Side-chain swaps in a nanobody designed against an HU family protein

The target was an HU family DNA-binding protein from Neisseriales: MMSSPPTVRNLKLLIRNLRTGQHLKLAIFKHLKGKTMKKAELIKHVASHANVTQGQAEDVINALTTAIRDTVRAGGEIALPDLGKFSSTARAARTSRNPRTGETVEVAAKRVPKFSPTTSFKQLLSDK

The starting nanobody, numbered sequentially along its chain, was: EVQLVESGGGLVQAGGSLRLSCAASGFDFSKHWMYWYRQAPGKEREWVAAINTLGTPFYADSVKGRFTISRDNSKNTVYLQMNSLKPEDTAVYYCNVYIIWRRRGSPDYWGQGTQVTVSS

In silico complex, binder last:
Amino acid sequence: MMSSPPTVRNLKLLIRNLRTGQHLKLAIFKHLKGKTMKKAELIKHVASHANVTQGQAEDVINALTTAIRDTVRAGGEIALPDLGKFSSTARAARTSRNPRTGETVEVAAKRVPKFSPTTSFKQLLSDK
Amino acid sequence: EVQLVESGGGLVQAGGSLRLSCAASGFDFSKHWMYWYRQAPGKEREWVAAINTLGTPFYADSVKGRFTISRDNSKNTVYLQMNSLKPEDTAVYYCNVYIIWRRRGSPDYWGQGTQVTVSS
Repeated sequence: MMSSPPTVRNLKLLIRNLRTGQHLKLAIFKHLKGKTMKKAELIKHVASHANVTQGQAEDVINALTTAIRDTVRAGGEIALPDLGKFSSTARAARTSRNPRTGETVEVAAKRVPKFSPTTSFKQLLSDK
Repeated sequence: EVQLVESGGGLVQAGGSLRLSCAASGFDFSKHWMYWYRQAPGKEREWVAAINTLGTPFYADSVKGRFTISRDNSKNTVYLQMNSLKPEDTAVYYCNVYIIWRRRGSPDYWGQGTQVTVSS
């Protein structure tokens, strides 16, 4: 038994619903694309998503930030699932040139922070 | 007010030992990692040791096996036992904590430092 094709009215409703969903999606996308999400906006977003107060969300975000910094400073690594790994890497001593004066300056050896994204995070930005 | 007060520095011969203390106040000591740094004359400040909230220690390679970091949460104090001291350990030693307060920037807090001098 063959199903009937959609009517013009049903197609218009479907297009209208798709446009409404795309408009809402576009409005959310414009907000995020046109502006760096600052800490206050991140706190509000996390609080809403996790169903907690903004104060609780801020405390959790600050605790996470501190845990990452502490672990990396002590020579360790910390990974967040579906995001990546925070670690450190050595940077050798080198010389550099002051662009204003042309003088050569010494840059001491030091450790620098490193972020290594997961495969899933790299693929997030792939169209394939 | 966050305060860190180091003590226990002094002059010691190579091969000797010193024990540094850092008394902390103005924050919840048991919830924070504690750090020792040092700065020799003409050099940048460098990390020496860390201790996490569970008492797990971490060391720079230059001090592993010679230095021991510990903490006493009941006294809000972190310690650095320094054994087999070498002239290159000569520096001002600083206690450090990193604390993020709500709606404020993320300050590092430092003590005044305590001088350690190792003579050859």

All structures and effects on binding here came from computation, so they are plausible estimates rather than measurements.

The first step combined F58I in the binder's CDR2 with D108S in CDR3. F58 had rested on target A74, and D108 had formed salt bridges with target R69 and R73. The thing to know about this pair is that it greatly weakened the predicted interaction. No reliable pose emerged, perhaps because serine could not replace the negative charge beside the arginines.

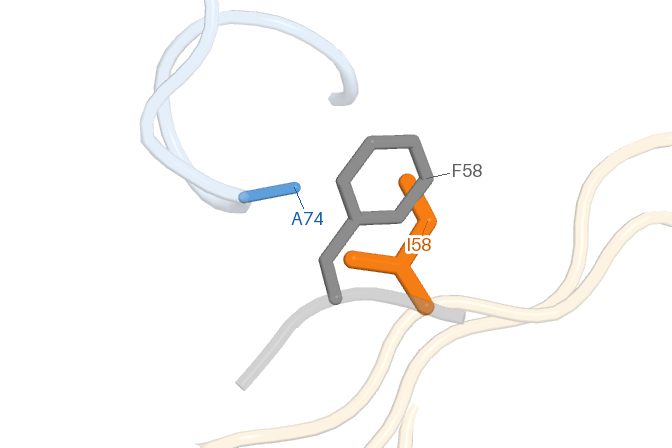
F58I near target A74, with the old side chain gray, the new one orange and target residues blue. Each close-up shows one of several predicted models, with close polar atoms joined by dashes; the text counts only contacts that most of the models share.

Next came W33S in CDR1 and R103K in CDR3. W33 had covered target D70, T71 and A74, while R103 had hydrogen-bonded to target E58 through its backbone. Introducing these swaps lowered predicted binding sharply. The binder's placement became uncertain. Lysine kept the charge and backbone, so losing the broad tryptophan ring seemed the likelier cause.

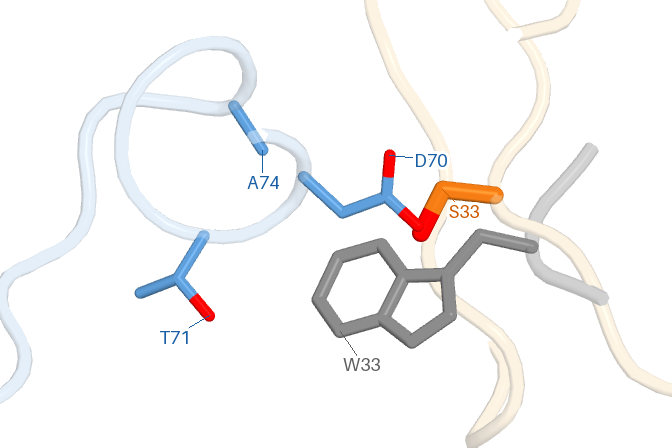
W33S with target D70, T71 and A74.

W33R and Y35R replaced that tryptophan and a CDR1 tyrosine that had hydrogen-bonded to target D70 and leaned on D70 and R73. What they did, basically, was reduce modelled binding a great deal. No dependable pose was found. Although arginine can pair with aspartate, the added positive charges may have been repelled by R73.

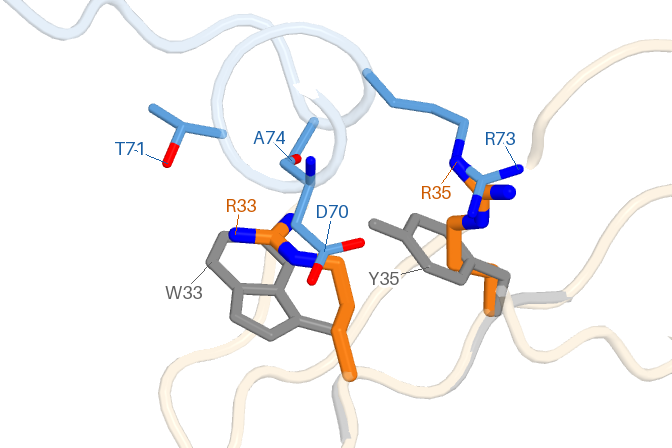
W33R and Y35R, overlaid on the parent pose, with target D70, T71, R73 and A74.

Y98W and R103Y were both in CDR3. Y98 had packed against target T66 and R69 and hydrogen-bonded to R69, and R103 had supplied the backbone bond to E58. Predicted affinity turned out lower. The pose was too uncertain to explain why, though either new ring might have crowded the loop.

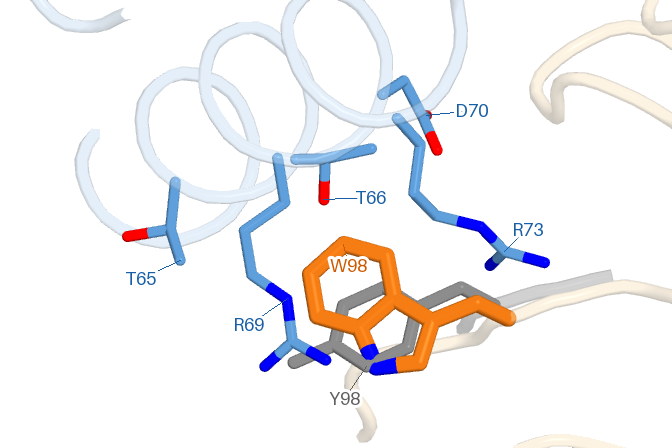
Y98W with target T65, T66, R69, D70 and R73.

Y98W was then paired with D108Y, changing the tyrosine on target T66 and R69 and the aspartate that bridged R69 and R73. On the target, this was a probable large impairment. The model gave no trustworthy arrangement, and as with D108S, the missing acid was a plausible contributor.

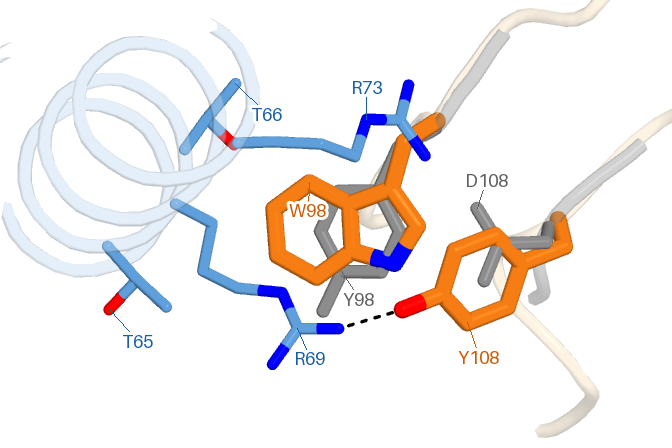
Y98W and D108Y with target T65, T66, R69 and R73.

N96Y and R103G altered a CDR3 asparagine that had hydrogen-bonded to target R73 and the arginine whose backbone met E58. With these swaps, predicted binding improved, and the variant became the parent sequence. Y96 kept a hydrogen bond to R73 and also packed against it, while G103 only grazed E58. Aromatic rings suit the flat, charged end of arginine, which may explain the gain, although the glycine could have contributed.

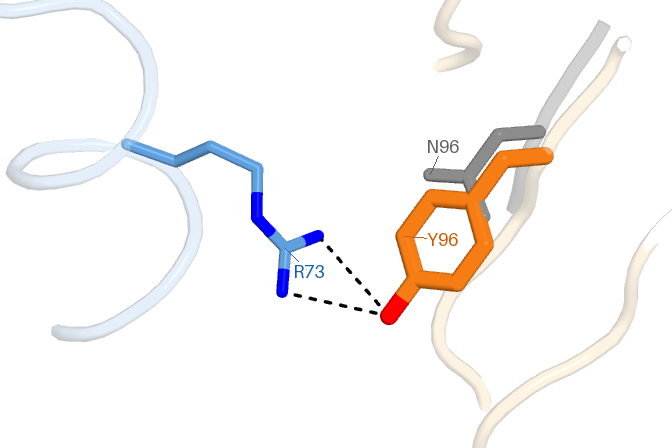
N96Y beside target R73.

The following step joined Y35R to I100V. Y35 had contacted target D70 and R73, and I100 in CDR3 had lain against target N62 and T65. The thing to know here is that the computed interaction weakened greatly. The binder found no clear placement. Arginine at 35 may again have repelled R73, and the shorter valine may have left a gap.

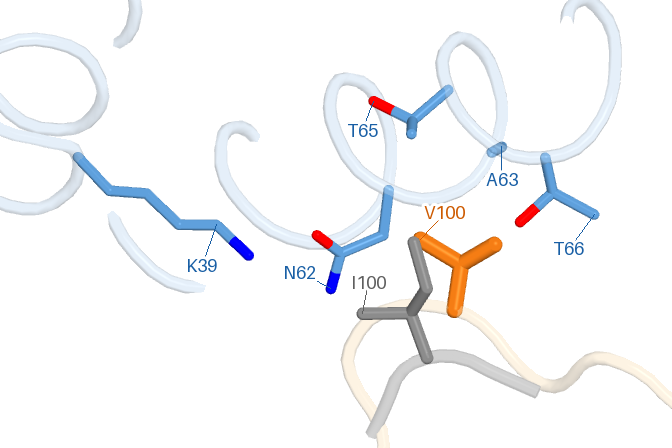
I100V, overlaid on the parent pose, with target K39, N62, A63, T65 and T66.

F58Y added a hydroxyl to the ring on target A74, and Y96N reverted the tyrosine that had packed and bonded to R73. Introducing them lowered predicted binding. Y58 still met A74 and N96 still hydrogen-bonded to R73, but the packing from 96 was gone, suggesting that the ring offered something the bond alone did not.

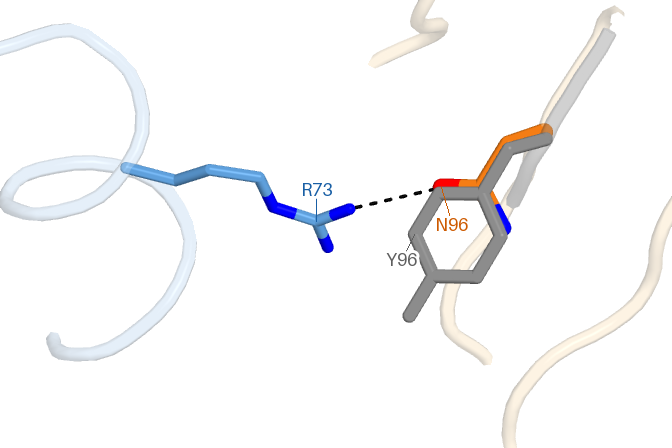
Y96N beside target R73.

R102Y and G103N changed neighbors in CDR3. R102 had packed on target G55 and E58, hydrogen-bonded to the G55 backbone and formed a salt bridge with D59, whereas G103 had hardly reached E58. What the pair did was cut expected binding severely. No convincing pose remained, possibly because tyrosine lacked the positive charge suited to this acidic patch.

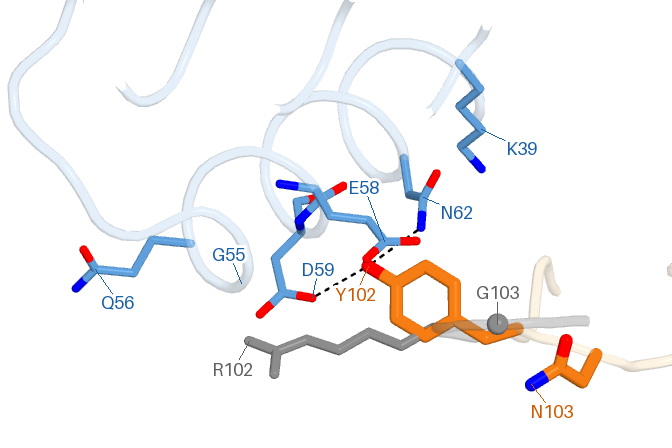
R102Y and G103N with target K39, G55, Q56, E58, D59 and N62.

W33Q and Y35R replaced the rings that had together covered target D70, T71, R73 and A74. Modelled affinity turned out far lower, with no settled pose. This fitted a need for aromatic cover at 33 and a poor tolerance of arginine at 35, though neither had been tested alone.

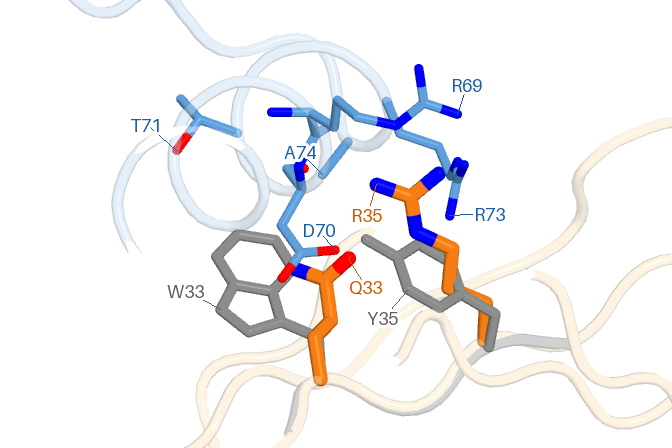
W33Q and Y35R, overlaid on the parent pose, with target R69, D70, T71, R73 and A74.

Y35S and Y98F changed the tyrosines that had hydrogen-bonded to target D70 and R69, respectively, and packed nearby. The result was a probable improvement, and both swaps entered the parent sequence. S35 only brushed R73, F98 kept the packing on T66 and R69, and binder framework residue W47 gained contact with R73. Neither hydrogen bond was apparently essential, perhaps because a hydroxyl must shed water to form one.

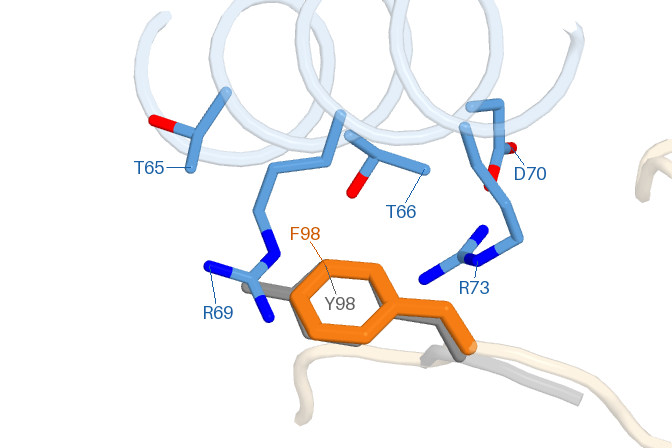
Y98F with target T65, T66, R69, D70 and R73.

S35I and Y96L put aliphatic side chains in place of the serine at the edge of target R73 and the tyrosine bonded and packed against it. With this pair, predicted binding weakened. I35 packed on R73 and binder D108 gained a salt bridge to it, but L96 scarcely reached it and binder framework residue Y37 lost its hydrogen bond to it. Leucine seemed a poor substitute for a ring that could also bond.

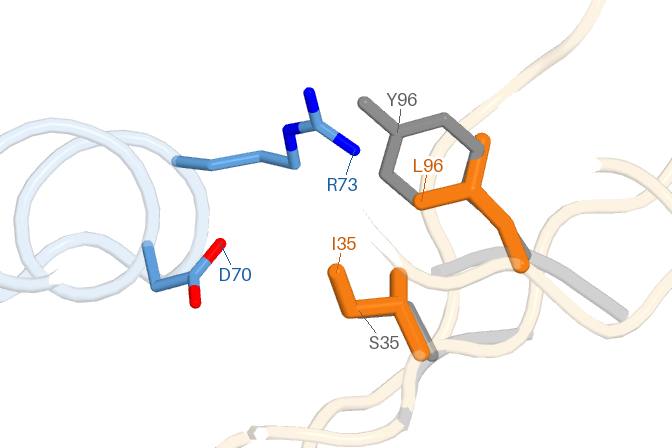
S35I and Y96L with target D70 and R73.

Y96N and F98Y restored starting residues where the parent had a tyrosine on target R73 and a phenylalanine on T66 and R69. The thing to know about these reversions is that they weakened the predicted interaction greatly. N96 bonded to R73 without packing, and Y98 regained its bond to R69. That extra bond evidently did not compensate, and the small S35 may have made the ring at 96 more important.

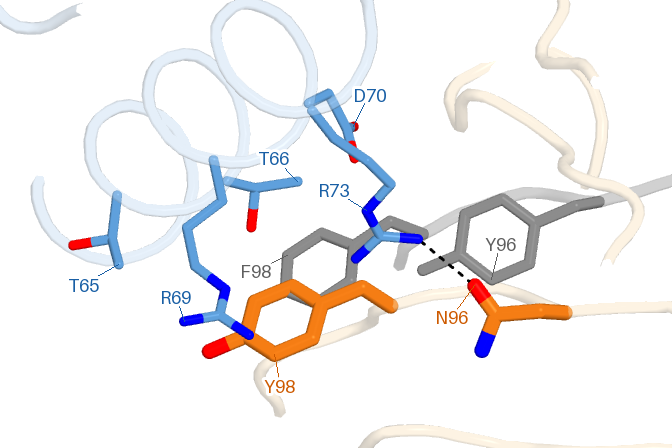
F98Y and Y96N with target T65, T66, R69, D70 and R73.

F58G and Y96R removed the rings that had met target A74 and R73, respectively. Introducing them lowered computed binding steeply. The pose could not be trusted, but glycine offered no side chain to cover A74, and R96 would presumably have faced a like charge.

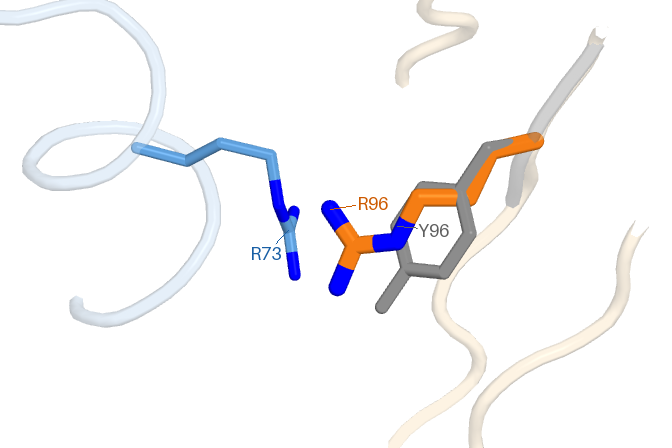
Y96R, overlaid on the parent pose, beside target R73.

S35F enlarged the serine that had skimmed target R73, and P107A changed a CDR3 proline with no consistent target contact. What they did was boost predicted binding, making this the parent sequence. F35 packed against D70, R73 and A74. Binder I100 gained contact with T66 and G103 made a backbone bond to E58, while W47 lost its packing on R73. The ring probably filled available space, though A107, still without steady contact, might have helped the loop settle.

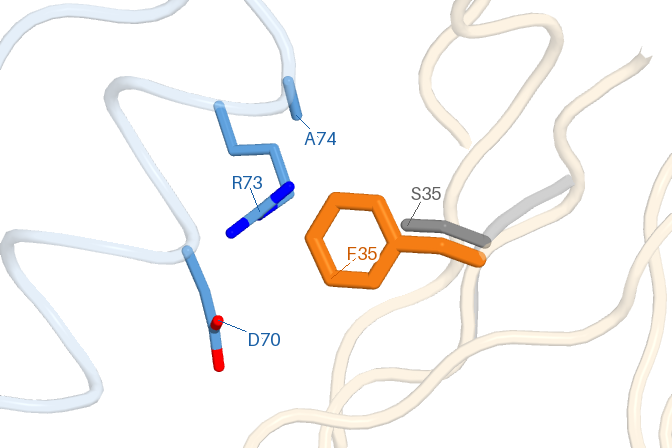
S35F with target D70, R73 and A74.

I100H and D108Q replaced the isoleucine on target N62, T65 and T66 and the aspartate paired with R73. Expected affinity turned out lower. H100 hydrogen-bonded to target K39 and N62 and packed on N62 but left the threonines, and Q108 made only glancing contact with R73. The new bonds apparently did not repay the lost packing and charge pairing.

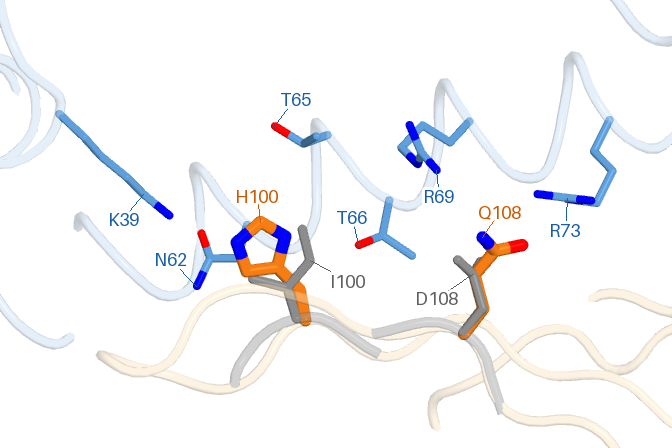
I100H and D108Q with target K39, N62, T65, T66, R69 and R73.

A50W enlarged a CDR2 alanine that had just reached target A74, and F98M replaced the ring on T66 and R69. This was a probable large impairment, with no well-defined pose. Tryptophan may have been too bulky at 50, or flexible methionine may have packed less well than a flat ring.

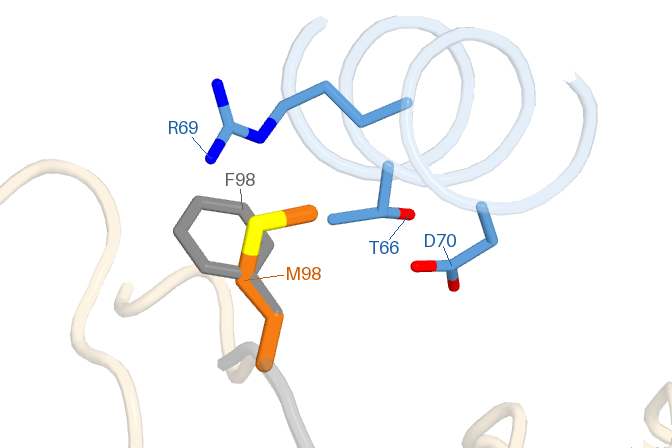
F98M, overlaid on the parent pose, with target T66, R69 and D70.

The best design overall carried Y35F, N96Y, Y98F, R103G and P107A relative to the start. It was predicted to bind far better than the starting nanobody, with moderate confidence in its interface.

Its sequence was: EVQLVESGGGLVQAGGSLRLSCAASGFDFSKHWMFWYRQAPGKEREWVAAINTLGTPFYADSVKGRFTISRDNSKNTVYLQMNSLKPEDTAVYYCYVFIIWRGRGSADYWGQGTQVTVSS

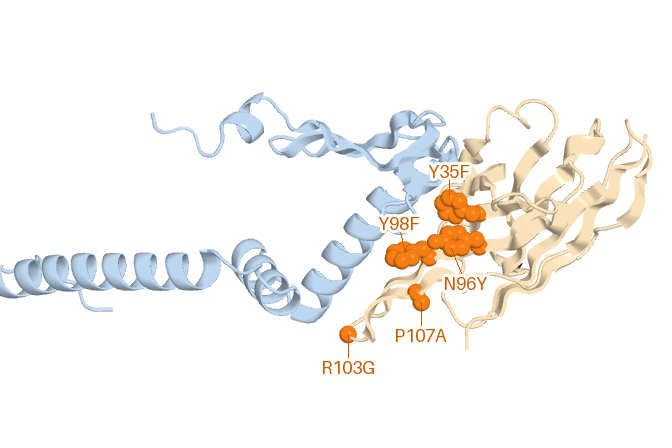
The final complex, with the target pale blue, the binder pale orange and side chains that differ from the start as orange spheres.

The predictions favored aromatic cover over the target helix running from T66 to A74. Binder W33 and F35 covered the region around D70 and A74, W47 and F58 met A74, and F98 lay on T66 and R69. Target R73 was the hub, held by the rings and hydrogen bonds of binder Y37 and Y96, packing from F35 and the negative charge of D108. Farther along, the favored residues were a hydrophobic I100 against target N62, T65 and T66, and a positive R102 beside target E58 and D59, with G103 bonding through its backbone.

The predictions disfavored variants that put arginine near target R73, removed the ring at binder position 33, 58, 96 or 98, placed tryptophan at 50 or 98, or gave up the charge at 102 or 108. Since the swaps came in pairs, these individual preferences remained inferences. Hydroxyls at 35 and 98 appeared dispensable, and extra hydrogen bonds did not rescue designs that lost close packing.